# Reshaping a nanobody interface, mutation by mutation

The starting design is a 116-residue nanobody modelled against the strands and an adjoining loop of a carboxypeptidase regulatory-like domain-containing protein from a Gemmatimonadota bacterium.

Target: MRRLASGLAVAAIVALSACDSGPRGPGTITAFAAGPSVAGVVLEVQGAGIQSFTARGSSRVYSAAVEGPAATHRVVIITPDPGEMVVDIAVDDLGMEDPAIRVVSAANGANEAIARSNVTVRLER

Starting nanobody: QVQLVESGGGLVRTGGSLRLSCAASGSISFFLNTKWYRQAPGLQREWIATIYINGGAKYASSVEGRFTGSRENEETVYLYLNNLEPEDTAVYYCEVLDLVEGESYWGQGTQVTVSS

Numbering runs sequentially along each chain. In the nanobody's CDR1, Phe30 and Leu32 lie on a largely hydrophobic strand surface, while Asn33 and Lys35 hydrogen-bond to the target loop around Asn111. In CDR2, Ile53 and Asn54 meet target Ile78 and Pro80. CDR3 contributes Leu97, Leu99 and Val100, and framework Glu74 forms a salt bridge with target Arg60.

All structures and binding changes here are computed predictions, not experimental observations. Each variant is built from and compared with the working design, the best one so far.

## Lys35Pro + Ile53Glu

Lys35 hydrogen-bonds to the backbone of target Ala110 and touches Asn111, while Ile53 rests on target Ile78. The pair is predicted to destabilize the complex, and no reliable pose emerges. Proline may distort the backbone, or glutamate may bring charge to a nonpolar patch, but the effects cannot be separated.

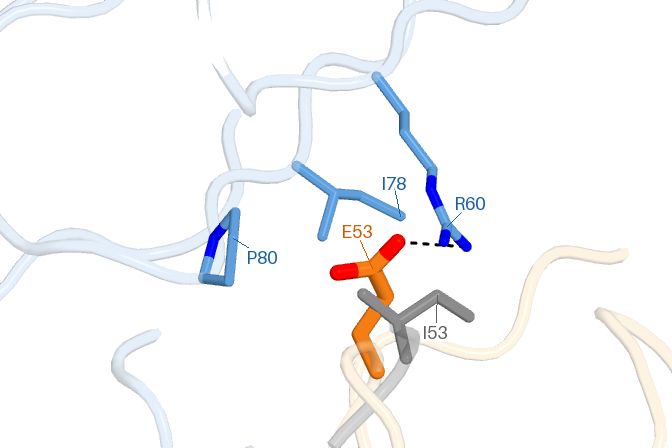
Ile53Glu, with the old side chain gray, the new one orange, and target Arg60, Ile78 and Pro80 blue. Only one of the repeated predictions is pictured each time, with dashes for its possible hydrogen bonds; the text counts only contacts that most of the models share.

## Leu99Tyr

In CDR3, Leu99 nestles against target Gly40 and Val42, and its backbone hydrogen-bonds to Ser105. Tyrosine is predicted to destabilize the complex, leaving the nanobody's placement uncertain. Its rigid ring may be too bulky for this spot.

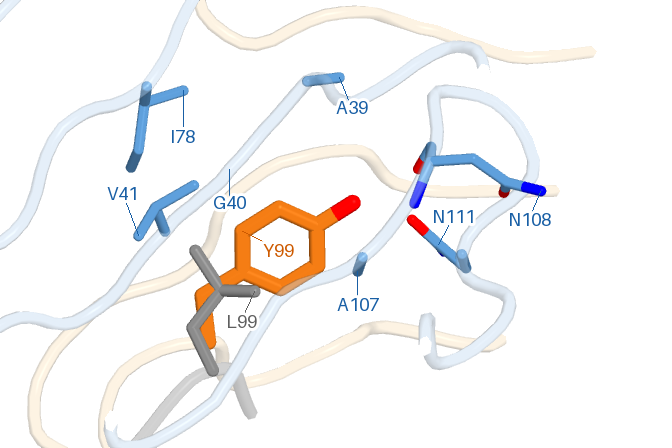
Leu99Tyr overlaid on the earlier pose, near target Gly40, Val41 and Ala107.

## Leu97Gln

Leu97, also in CDR3, leans on target Asn111. The prediction for glutamine is a destabilized complex with no dependable pose. A flexible polar side chain may cover this surface less well than leucine.

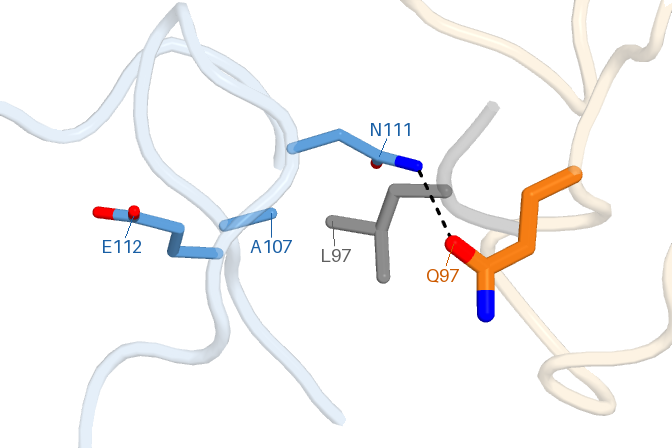
Leu97Gln beside target Ala107, Asn111 and Glu112.

## Asn33Glu

CDR1's Asn33 hydrogen-bonds to the backbone of target Gly109 and, through its own backbone, to Asn111. Glutamate is predicted to destabilize the complex. The pose is unresolved, but a longer, charged side chain plausibly fits poorly so near the target loop.

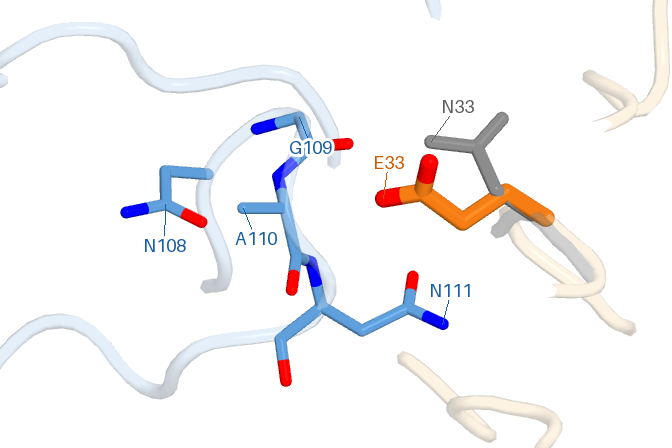
Asn33Glu overlaid on the earlier pose, by target Gly109, Ala110 and Asn111.

## Val96Ile

Val96 in CDR3 only grazes target Asn111. With isoleucine, predicted stability is essentially unchanged. Ile96 finds no consistent partner, suggesting a peripheral position, although the nanobody's Glu74 gains contact with target Tyr62. The starting sequence remains the working design.

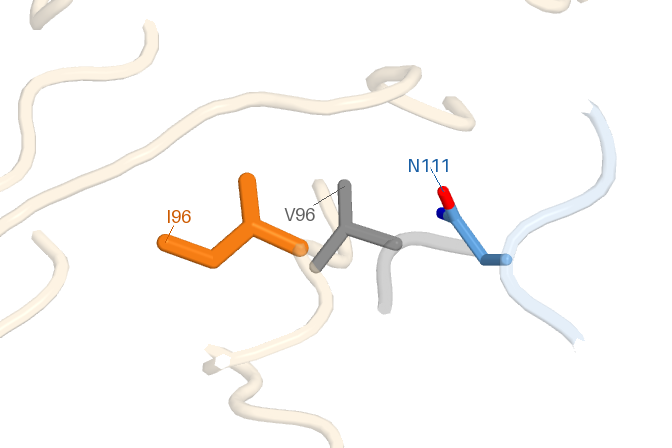
Val96Ile next to target Asn111.

## Leu97Phe

This variant swaps the leucine lying against target Asn111 for an aromatic ring. It is predicted to stabilize the complex and becomes the working design. Phe97 keeps that contact and also reaches target Ala107, probably because its broad face spans more surface.

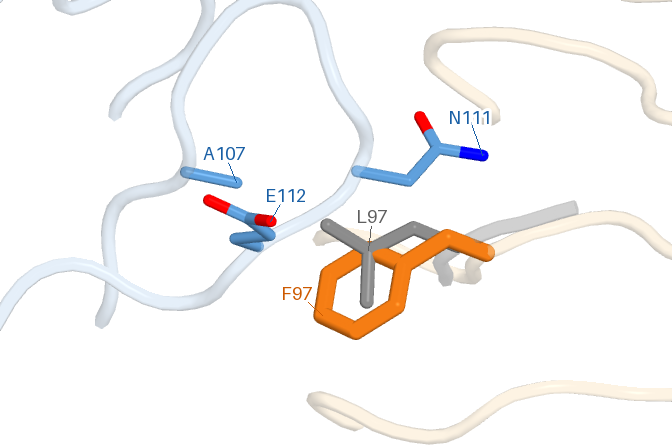
Leu97Phe with target Ala107, Asn111 and Glu112.

## Phe31Trp + Leu32Asn

In the working design's CDR1, Phe31 brushes target Ile78 and Leu32 sits on target Ala107. Together the mutations are predicted to destabilize the complex, with no clear binding arrangement. Losing leucine's nonpolar contact could be responsible, as could tryptophan's bulk.

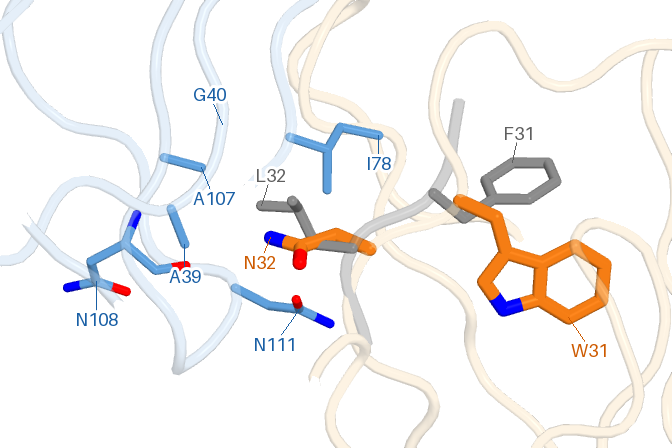
Phe31Trp + Leu32Asn overlaid on the earlier pose, near target Ala39, Ile78 and Ala107.

## Phe97Tyr

Phe97 covers target Ala107 and Asn111, and tyrosine adds a hydroxyl to its ring. The change is predicted to stabilize the complex and is carried forward. Tyr97 touches the same residues, so the contacts do not explain the gain.

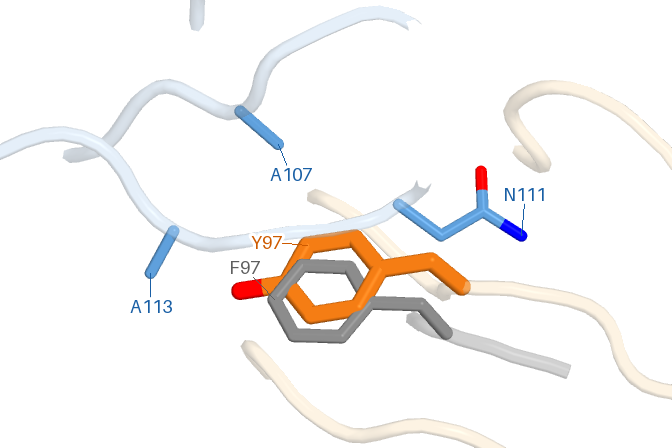
Phe97Tyr among target Ala107, Asn111 and Ala113.

## Phe30Trp + Tyr97Phe

CDR1's Phe30 lies against target Tyr62 and Val76, and Tyr97 against target Ala107 and Asn111. The combination is predicted to leave stability about the same, so the working design keeps Phe30 and Tyr97. Trp30 holds target Val76 but loses Tyr62, while Phe97 adds target Ala113. The two effects might offset each other.

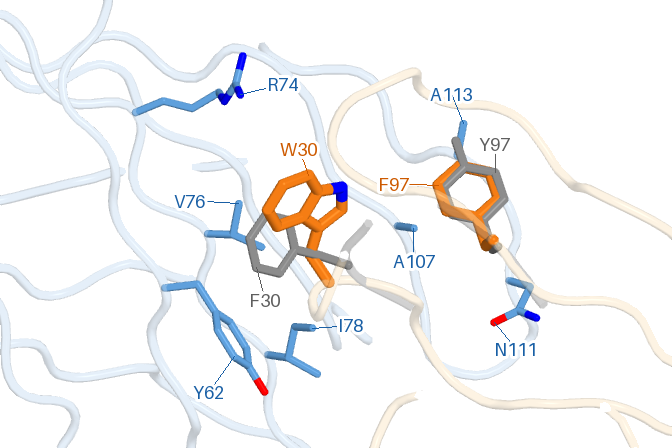
Phe30Trp + Tyr97Phe with target Tyr62, Val76, Ala107, Asn111 and Ala113.

## Leu32Lys + Val96Asn

Leu32 sits among target Ala39, Ile78 and Ala107, whereas Val96 hardly reaches target Asn111. This variant is predicted to destabilize the complex. Lys32 retains only Ile78, and Asn96 stays marginal, although the nanobody's Leu99 picks up target Ala107. Charge in a hydrophobic patch is a plausible cause, but neither mutation is tested alone.

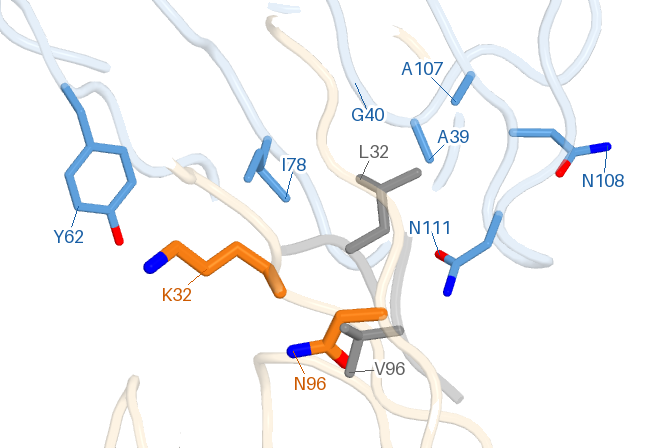
Leu32Lys + Val96Asn near target Ala39, Ile78, Ala107 and Asn111.

## Phe31Tyr + Asn33Gly

Phe31 skims target Ile78, and Asn33 hydrogen-bonds to target Gly109 and Asn111. These mutations are predicted to stabilize the complex greatly, and both enter the working design.

Tyr31 now rests against Ile78. Gly33 gives up the bond to Gly109 but keeps the backbone bond to Asn111. The rest of CDR1 rearranges: Ile28 takes over target Tyr62 and Val76 from Phe30 and also reaches Ile78, while Leu32 leaves target Ala107. Glycine's small size and flexibility may let the loop settle differently, though the credit belongs to the pair.

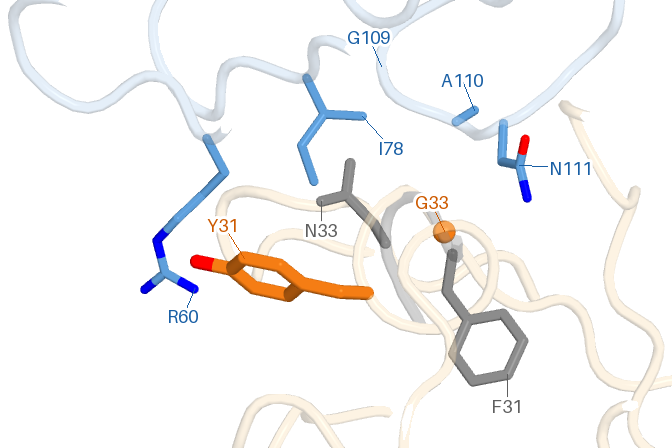
Phe31Tyr + Asn33Gly beside target Ile78, Gly109 and Asn111.

## Tyr52Trp

In CDR2, Tyr52 touches target Ala110. Tryptophan is predicted to destabilize the complex severely. Yet Trp52 keeps that contact and adds target Gly109, and the nanobody's Glu74 presses against target Arg60. These contacts do not account for the loss, though the larger ring may fit awkwardly.

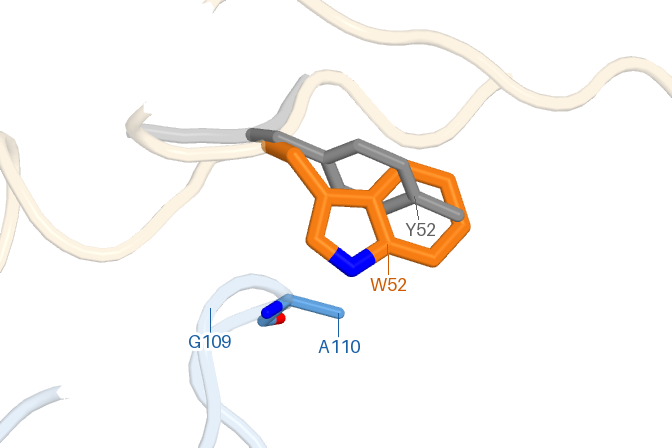
Tyr52Trp against target Gly109 and Ala110.

## Thr50Phe

Thr50, a small CDR2 residue, also meets target Ala110. A large destabilization is predicted for phenylalanine. Phe50 touches target Ala110 and Asn111, but the pose shifts. The nanobody's Ile28 loses its contacts, Phe30 returns to target Tyr62 and Val76, and Lys35 bonds to the Ala110 backbone. The ring probably pushes the nanobody out of its favorable position.

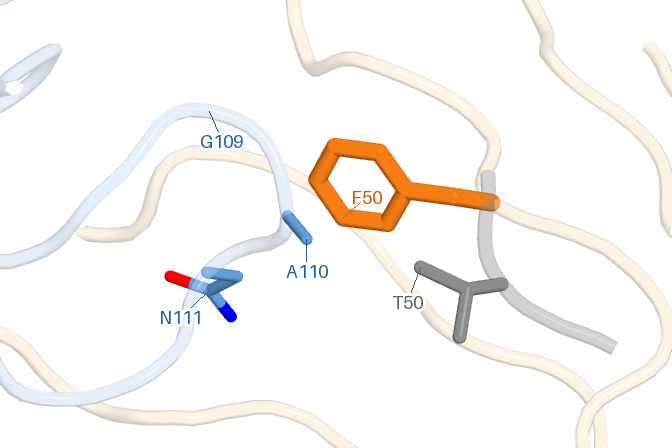
Thr50Phe by target Gly109, Ala110 and Asn111.

## Phe30Val + Ile53Leu

Phe30 now has no lasting target contact. Ile53 fits against target Ile78, Pro80 and Gly109, sharing a backbone-to-backbone hydrogen bond with the last. The pair is predicted to destabilize the complex strongly.

Leu53 keeps only Pro80, and Val30 moves onto target Tyr62 and Ile78. The nanobody's Ile28 loses target Val76 and Ile78, and Ser29 loses its backbone bond to target Asn111, although Lys35 and Asn54 regain contacts. Altered branching at position 53 or competition between Val30 and Ile28 could be to blame.

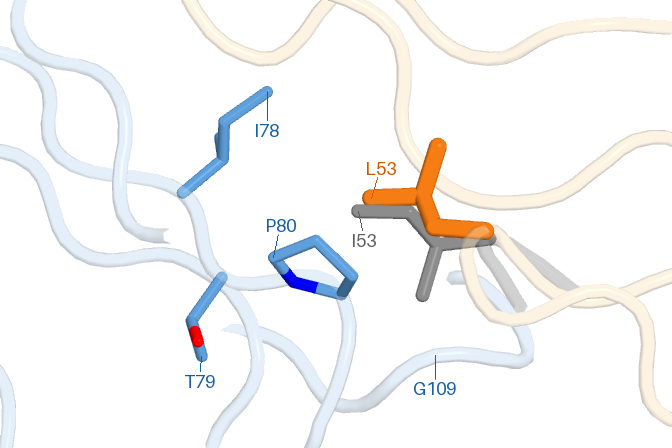
Ile53Leu near target Ile78, Pro80 and Gly109.

## Phe30Val + Thr50Phe

Here the disengaged Phe30 shrinks, while Thr50, against target Ala110, grows. The complex is predicted to be much less stable, and no trustworthy pose results. Thr50Phe alone is also strongly unfavorable, so crowding at position 50 may suffice to explain this.

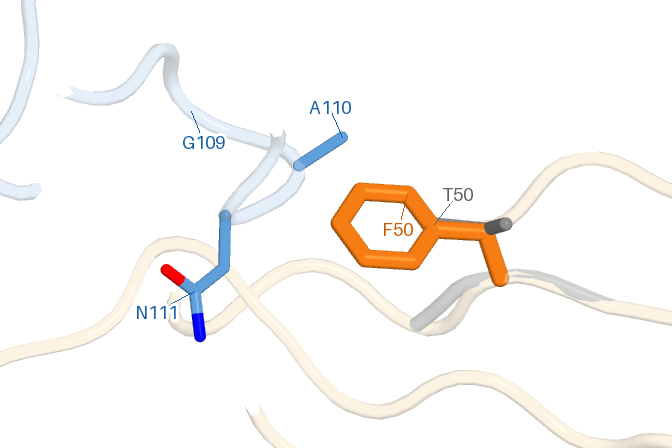
Thr50Phe overlaid on the earlier pose, with target Gly109, Ala110 and Asn111.

## Tyr97Ala

Tyr97 now lies on target Asn111 and Ala113, with a backbone hydrogen bond to Asn111. Trimming it to alanine is predicted to destabilize the complex sharply. The hydrogen bond survives, but the ring's contacts vanish. CDR1 also slips toward its earlier arrangement: Phe30 and Leu32 recover old contacts, Ile28 loses target Val76 and Ile78, and Ser29 loses its bond. The ring seems to help position the wider interface.

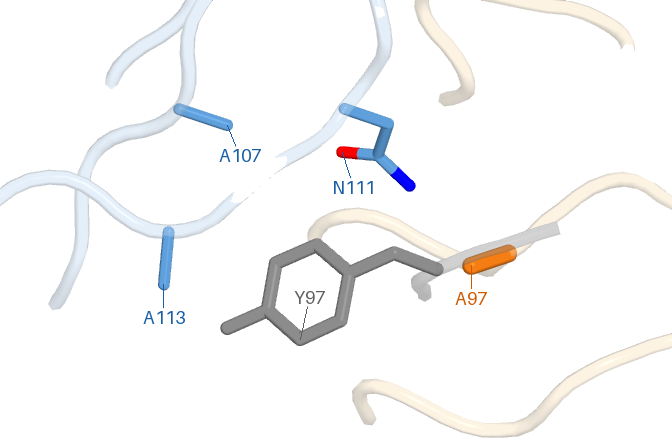
Tyr97Ala with target Ala107, Asn111 and Ala113.

## Phe31Tyr + Asn33Gly + Leu97Tyr

The best design overall carries these three mutations. It is predicted to form a far more stable complex than the starting nanobody, with moderate confidence in the modelled interface.

Final nanobody: QVQLVESGGGLVRTGGSLRLSCAASGSISFYLGTKWYRQAPGLQREWIATIYINGGAKYASSVEGRFTGSRENEETVYLYLNNLEPEDTAVYYCEVYDLVEGESYWGQGTQVTVSS

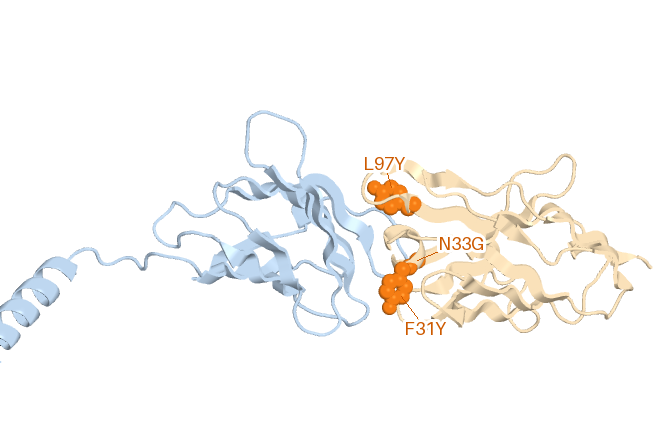
The final complex, with the target pale blue, the nanobody pale orange and the mutated side chains as orange spheres.

## What this target wants

The predictions favor hydrophobic cover for the target's strands: nanobody Ile28 on Tyr62 and Val76, Tyr31, Leu32 and Ile53 around target Ile78, and Leu99 across target Gly40 to Val42. On the target loop, they favor backbone hydrogen bonds from nanobody positions 29, 33 and 97 to Asn111, and from position 53 to Gly109. The gains come from an aromatic ring at position 97, preferably tyrosine, and from Tyr31 paired with Gly33.

The predictions argue against larger rings at nanobody positions 50, 52 and 99, glutamate at 33, and glutamine or alanine at 97. Polar or charged replacements for Leu32 and Ile53 also look risky, though that evidence comes only from paired mutations.